Client: The target is a TIGR03792 family protein from Cyanobacteriota, with this sequence: MVIEWLTFEMAPEHRERFIQADTEIWTAALSQYSGFVSKEIWIDPARENQVTAVIRWSTREAWKSIPGDALEPVAQRFNQALEFDYEMVESREFQVRRFPTTT

The starting binder is this nanobody: AVQLQASGGGFVQPGGSLRLSCAASGFTSDILAMGWFRQAPGKEREFVSAINLRILKTYYADSVKGRFTISRDNSKNTVYLQMNSLRAEDTATYYCAAKVSGKLRNLNDYDYWGQGTQVTVSS

In silico complex, binder last:
């Protein structure tokens, strides 16, 4: 299992609209791929201008095999839906070494 | 390490067009964005345009909006700057740059820099 960890910056007043559009457009599109496991949105209480997306993929191969051509229309739709500037300021990849054993 | 090779500069008359290319090589998996900065003699280096390679969002300085277009090829390792309706004030050395974090417009957040290519718009 691989984690895609993305941090975005925008004006604080746009944060909730960003999260809503991300759910409606990006998460809806990515959830159709068999490699997609889950996505969470994290907020750092000390950084009101930031949104963190945490995406779980079953394997790196399943994630990286998604054609760029398939994602370009999704990115364009998302960027057109937002009438404000935002920026991805960090992107990280993690490999899960130990899974939760209790719930 | 990432290495950047910029090309496509030259001489052009006002109203003309040029296309700059920036090819990235080496350890490119960490690159978040690629962009262009320019520096005229006696002036500070300024932001021109950038593209985030993960979400495909493009950014432009106000002075070039509507005239310049940034794009990438399908390999994701080369970006282009199509410069149309060129003006004398566009004369500068153009530098391509790449970053792994930080803000797209802030030159201090760019980790890797190309050698630059000269663009001269002669009236």
């Amino acid at each position: 299992m691989v984690i895609e960890w993305l941090t975005f910056e925008m004006a604080p007043e746009h944060r909730e609209r960003f999260i809503q559009a991300d759910t409606e457009i990006w998460t809806a599109a990515l959830s159709q791929y068999s490699g997609f496991v889950s996505k969470e949105i994290w907020i750092d209480p000390a950084r009101e201008n930031q949104v963190t997306a945490v995406i779980r993929w079953s394997t790196r191969e399943a994630w990286k095999s998604i054609p760029g051509d398939a994602l370009e229309p999704v990115a364009q739709r998302f960027n057109q839906a937002l009438e404000f500037d935002y920026e991805m300021v960090e992107s990280r990849e993690f490999q899960v070494r130990r899974f939760p054993t209790t719930t | 390490a990432v290495q950047l090779q910029a090309s496509g500069g030259g001489f052009v008359q006002p109203g003309g067009s040029l296309r700059l290319s920036c090819a990235a090589s080496g350890f490119t998996s960490d690159i978040l964005a690629m962009g262009w900065f320019r520096q005229a003699p006696g002036k500070e280096r300024e932001f021109v345009s950038a593209i985030n390679l993960r979400i495909l969002k493009t950014y432009y300085a106000d002075s070039v909006k509507g005239r310049f277009t940034i794009s990438r090829d399908n390999s994701k390792n080369t970006v282009y700057l199509q410069m149309n309706s060129l003006r004398a004030e566009d004369t500068a050395t153009y530098y391509c740059a790449a970053k792994v974090s930080g803000k797209l417009r802030n030159l201090n957040d760019y980790d890797y820099w190309g050698q630059g290519t000269q663009v001269t718009v002669s009236s």

Where does it sit?

Consultant: Against the target strand around M88 and V89, the adjoining loop at Y86, and a helix carrying E72, A75 and N79. Numbering is sequential along each chain, with no antibody scheme. All structures and outcomes here are computed rather than measured, so each ranking is a prediction.

Client: How does I55G, in CDR2, fare?

Consultant: It ranks far lower than the start, which remains the running best. Binder I55 rests against target F8, Y86 and M88, a hydrophobic patch suited to its branched side chain. With glycine, no reliable pose emerges, plausibly because that packing is gone and the loop is more flexible.

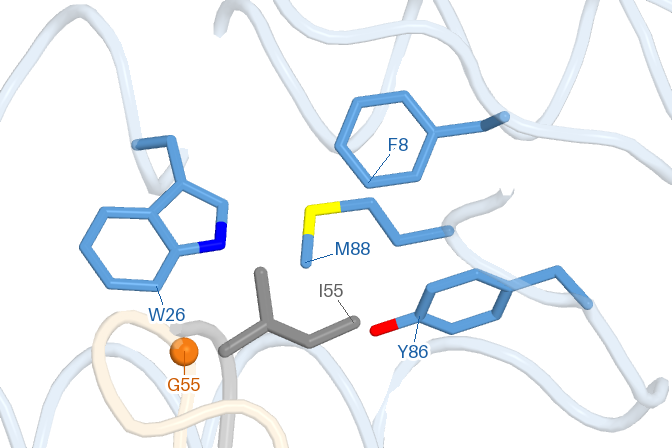
I55G beside target F8, W26, Y86 and M88, with the old side chain gray, the new one orange and target residues blue. In every panel, a dashed line is a polar contact in that particular model; a bond that most other predictions lack is treated as absent in the text.

Client: What about S29N, in CDR1?

Consultant: This mutant ranks higher and becomes the running best. Serine has no lasting partner, whereas the longer asparagine hydrogen bonds to target R60. The pose shifts too: binder D30 gains a salt bridge with target K64, binder K57 replaces Y59 in bonding to the target's Y86 backbone, and binder G102 loses its bond to target V89. The benefit may come from this wider rearrangement.

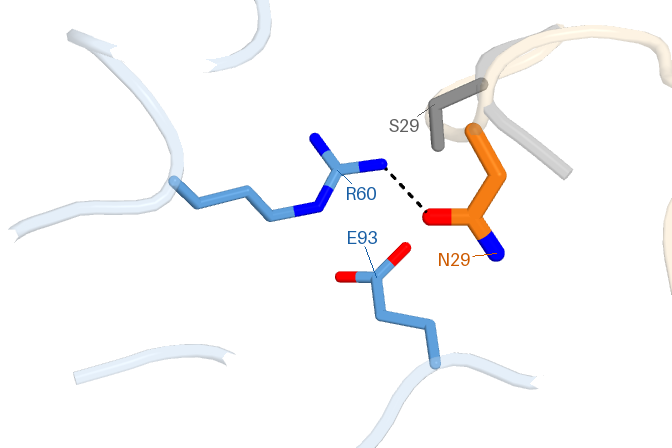
S29N near target R60 and E93, with the old binder laid onto the new pose.

Client: And L56K in CDR2 together with G102S in CDR3?

Consultant: The pair ranks lower and is dropped. Lysine keeps leucine's contacts with target E72 and A75 and adds a salt bridge to E72, while serine keeps glycine's backbone bond to target S91. However, binder N29 loses target R60, and binder L32 loses target M88. Those losses may outweigh the new bridge, though neither edit can be blamed alone.

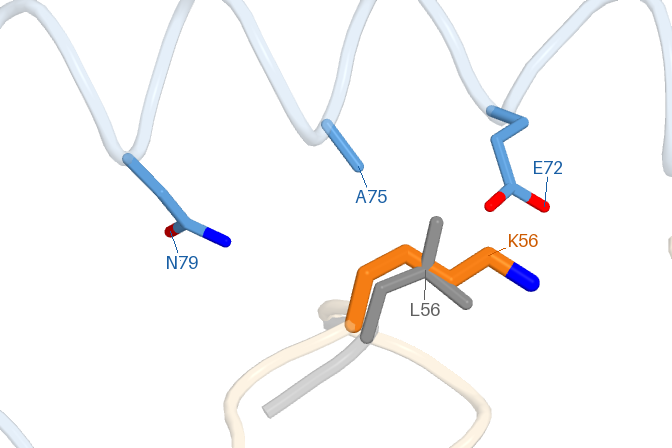
L56K beside target E72, A75 and N79.

Client: What does I55A do?

Consultant: It ranks lower, so isoleucine stays. In the running best, binder I55 lies against target Y86 and M88, and its backbone bonds to target N79. Alanine retains only the M88 contact, and the pose moves. A lone methyl group seems to cover this patch less well.

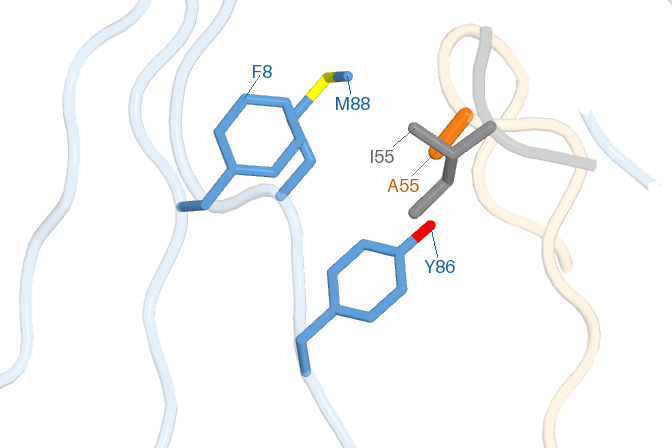
I55A beside target F8, Y86 and M88.

Client: How about S101Q, in CDR3?

Consultant: The ranking is about level, and the edit is not kept. Serine only grazes target S91. Glutamine extends toward target R92 and E93 as well, but just as lightly, so its length appears to add little.

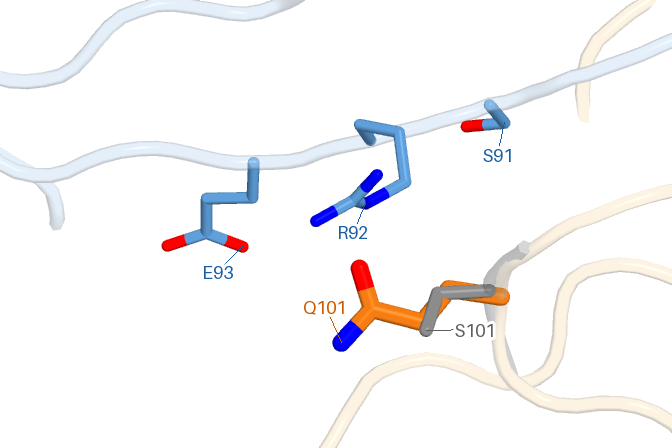
S101Q near target S91, R92 and E93.

Client: Suppose T28E in CDR1 comes with K57M in CDR2?

Consultant: That mutant ranks lower and is set aside. Binder T28 brushes target R60, but glutamate finds no stable partner. Binder K57 forms salt bridges with target D85 and E87 and bonds to the Y86 backbone. Methionine lies against target N79 and Y86 but makes none of those polar links. Losing a positive charge beside two acids is the likelier cost, although the edits are not separated.

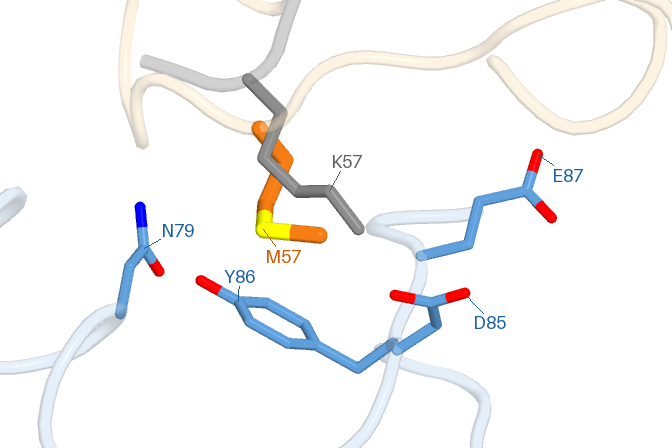
K57M among target N79, D85, Y86 and E87.

Client: What happens with N29S plus S101G?

Consultant: It ranks about the same, leaving the running best unchanged. The hydrogen bond from binder position 29 to target R60 fades to a faint touch, and glycine skims target S91 as serine does. That R60 bond therefore seems dispensable, at least in this combination.

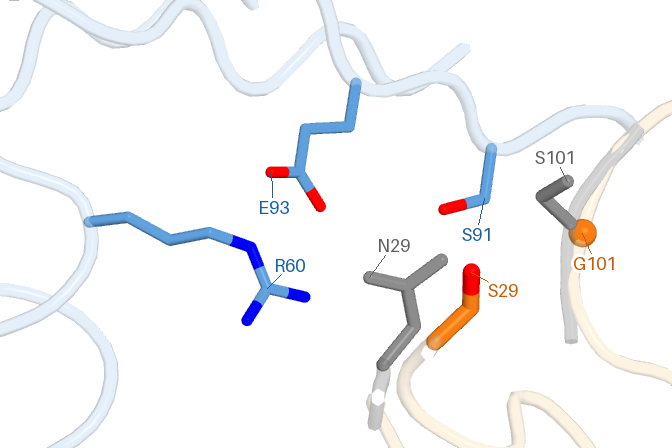
N29S and S101G with target R60, S91 and E93.

Client: And K103D, in CDR3?

Consultant: It ranks far higher and joins S29N in the running best. Lysine leans on target E90, whereas aspartate hardly reaches target V89 and E90. Charge pairing would favor lysine here, so the local contacts don't explain the result. Elsewhere, binder D30 switches from target K64 to R60, binder N29 moves from target R60 to the K64 backbone, and binder R54 meets target W26. The shorter side chain may let the interface settle differently.

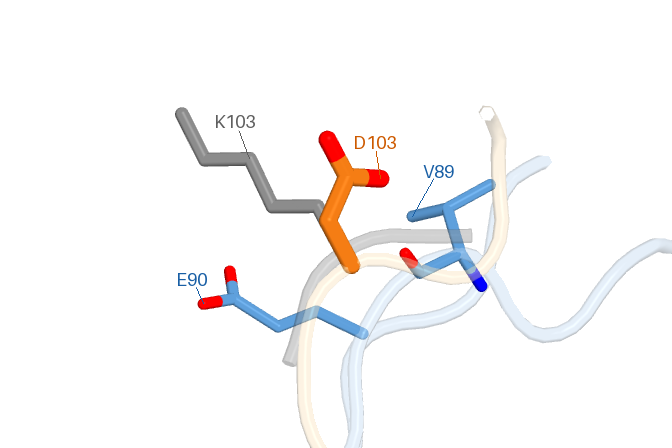
K103D beside target V89 and E90.

Client: What of I55G combined with N106G in CDR3?

Consultant: This ranks far lower and is discarded. Binder N106 has no regular target contact to lose, while I55 engages target N79, Y86 and M88. The mutant cannot be placed with confidence, echoing I55G alone and pointing to that edit as the probable cause.

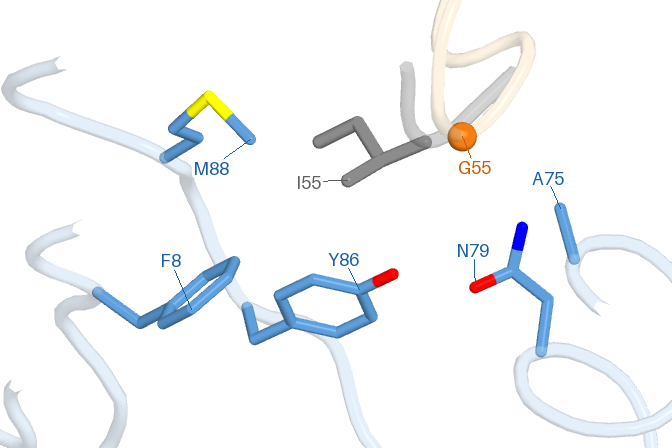
I55G with target F8, A75, N79, Y86 and M88, the mutant laid onto the earlier design's pose.

Client: How does D103I compare?

Consultant: Far lower in rank, so aspartate stays. Isoleucine presses against target E90, which aspartate scarcely touches. Binder L104 loses its own contact with that glutamate, and binder R54 loses target W26. Since lysine also occupies this spot, a larger side chain against target E90 may be unfavorable whether charged or hydrophobic.

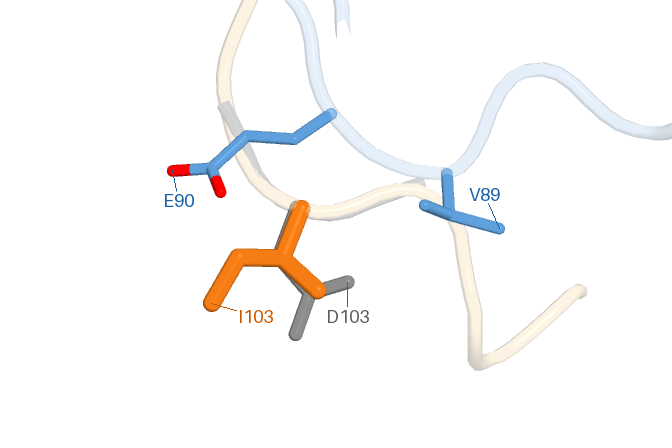
D103I beside target V89 and E90.

Client: What about L32V in CDR1 with L56F?

Consultant: The rank hardly moves, and the pair is not adopted. Valine largely gives up leucine's contact with target M88. Phenylalanine stays on the target helix, keeping E72 and A75 while trading Q76 for G68 and L71. The helix seems able to accommodate a ring, though the two edits could offset each other.

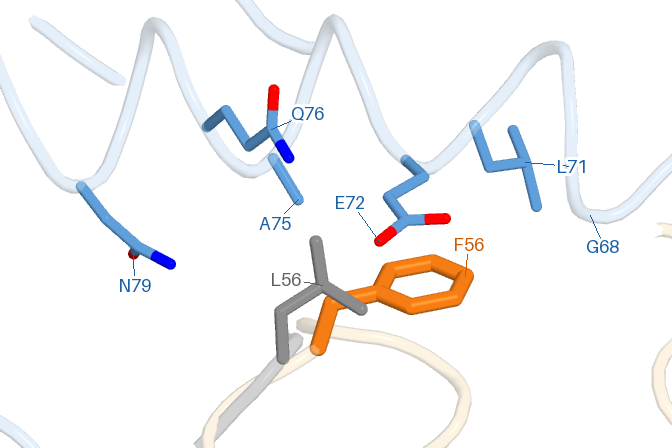
L56F along target G68, L71, E72, A75, Q76 and N79.

Client: And I55A paired with D103N?

Consultant: It ranks roughly even with the running best, which stands. Alanine keeps the backbone bond to target N79 but loses the packing on Y86 and M88. Asparagine, like aspartate, only brushes target V89 and E90. The contacts don't explain why alanine is tolerated now, but the result suggests that position 103 need not be negative.

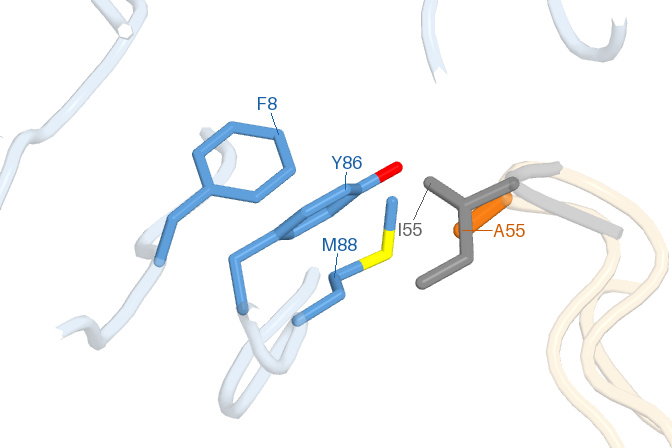
I55A near target F8, Y86 and M88.

Client: What if L32V comes with L53V, in CDR2?

Consultant: That mutant ranks higher, and both edits enter the running best. Binder position 32 moves from target M88 to S91, while position 53 has no persistent target contact before or after. Binder D30 adds a salt bridge to target K64 and binder I55 gains target E87, though binder R54 loses target W26. Smaller side chains may help the loops seat, but neither edit is seen alone.

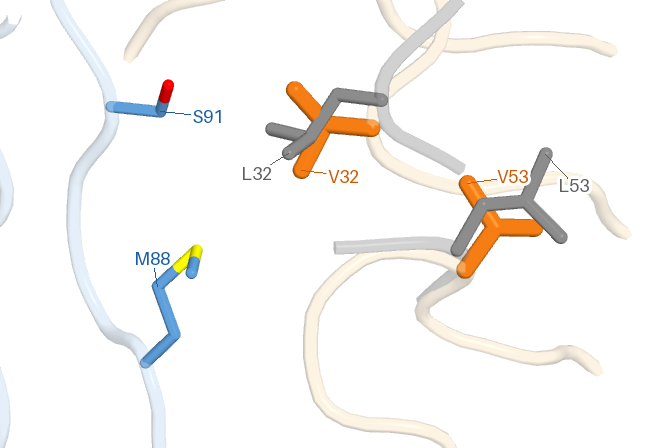
L32V and L53V with target M88 and S91.

Client: How do T28V and S101G fare together?

Consultant: They rank about the same and are not carried forward. Neither threonine nor valine at 28 holds on to the target, and position 101 still just grazes target S91. Binder V32 loses its contact with target S91 at no evident cost.

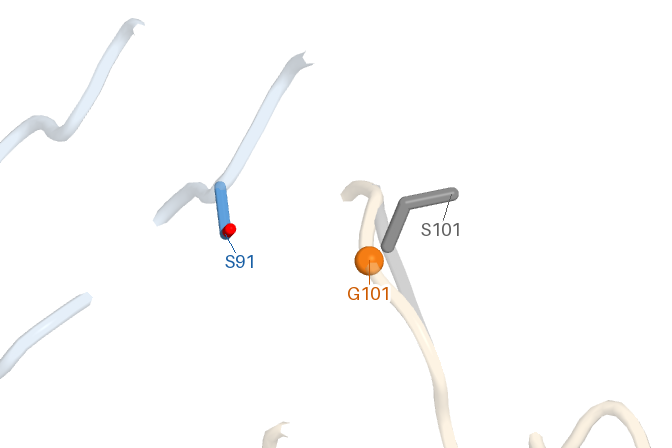
S101G beside target S91.

Client: What does L104R, in CDR3, do?

Consultant: It ranks far lower, so leucine is retained. Binder L104 lies across target M88, V89 and E90, with a backbone bond to V89. Arginine keeps only the V89 interactions, and neighboring binder R105 loses both its salt bridge to target E9 and its contact with target V89. A long, charged side chain probably fits this partly hydrophobic strand poorly and disturbs its neighbor.

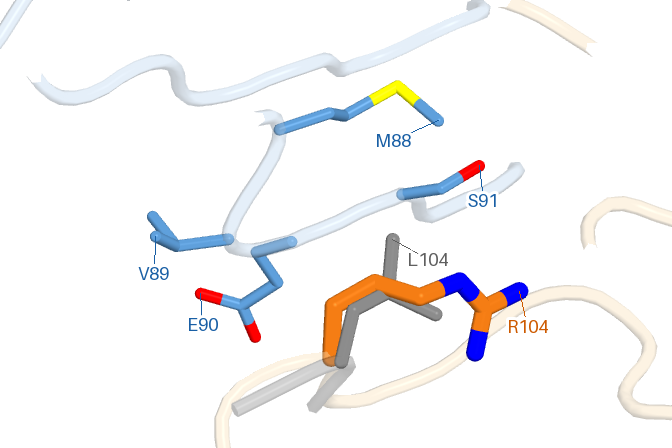
L104R along target M88, V89, E90 and S91.

Client: And V100T with S101G, both in CDR3?

Consultant: The ranking is essentially unchanged, and the running best stays. Binder position 100 has no consistent target partner as valine or as the similarly shaped, polar threonine. Glycine remains at the fringe of target S91, which binder V32 again releases.

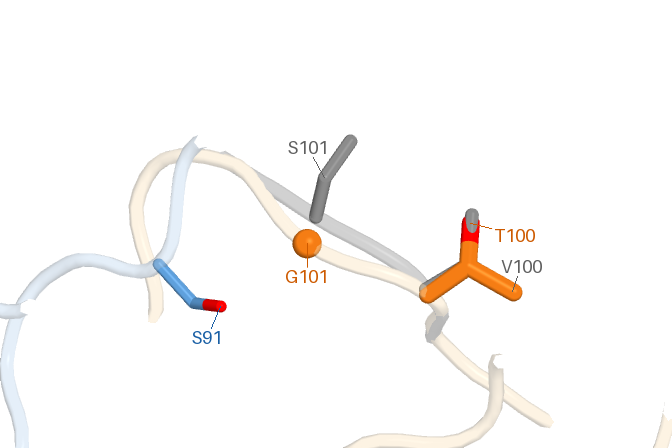
S101G and V100T with target S91.

Client: What about T28V alone?

Consultant: It ranks level and is not kept. Neither residue steadily engages the target, so swapping a hydroxyl for a methyl appears to matter little.

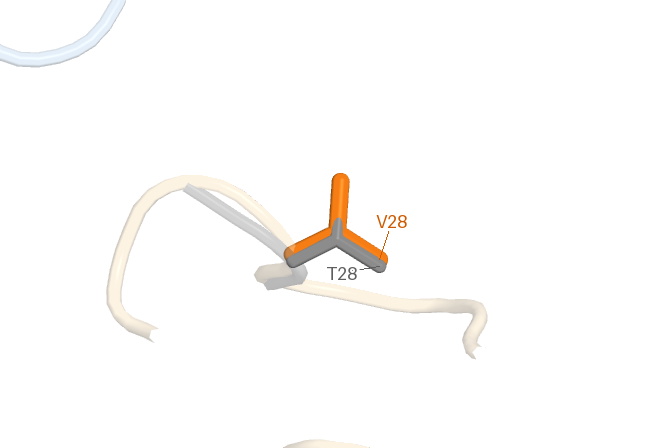
T28V, with no target residue close enough to be drawn.

Client: And S101G alone?

Consultant: About the same rank, so serine stays. Both residues make only glancing contact with target S91. Binder V32 loses its packing there, which suggests that this contact contributes little.

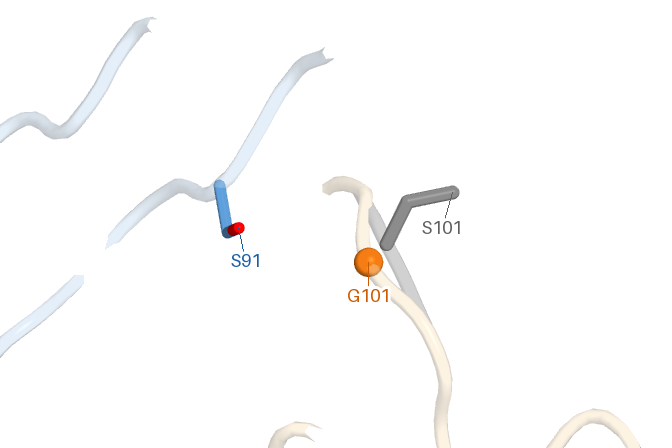
S101G near target S91.

Client: Which design is best overall?

Consultant: The one carrying S29N, L32V, L53V and K103D. It ranks far higher than the start, and its interface is predicted with confidence. Its sequence is: AVQLQASGGGFVQPGGSLRLSCAASGFTNDIVAMGWFRQAPGKEREFVSAINVRILKTYYADSVKGRFTISRDNSKNTVYLQMNSLRAEDTATYYCAAKVSGDLRNLNDYDYWGQGTQVTVSS

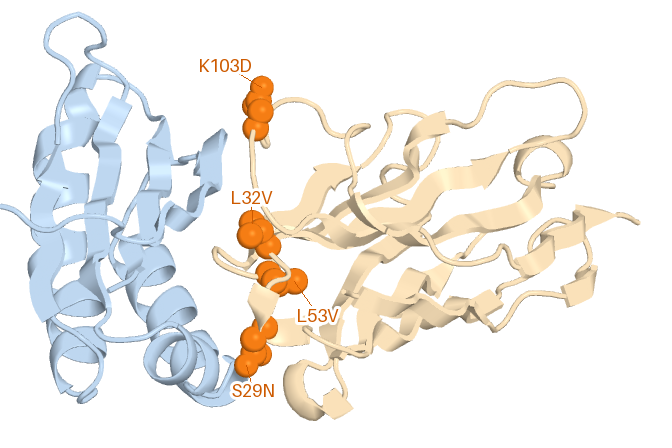
The whole final complex, with the target pale blue, the binder pale orange and side chains that differ from the start as orange spheres.

Client: So what does this target want from a binder?

Consultant: The predictions favor a hydrophobic center, with binder I55 on target Y86 and M88, binder L104 along target M88 to E90, and binder L56 on the helix at target A75. Backbone bonds from binder G102 and L104 to target S91 and V89 secure the strand.

Around that center, the modelled interface pairs opposite charges: binder D30 with target R60 and K64, and binder R54, K57, R72 and R105 with target E4, D85, E72 and E9, respectively. Of those binder residues only K57 is edited, and never alone, so their individual worth is uncertain.

The predictions also favor a small polar residue at binder position 103, valines at 32 and 53 together and, less firmly, asparagine at 29. Positions 100 and 101 tolerate the edits tried, as 28 does valine. They disfavor glycine at 55 and, less consistently, alanine there, along with arginine at 104 and lysine or isoleucine at 103.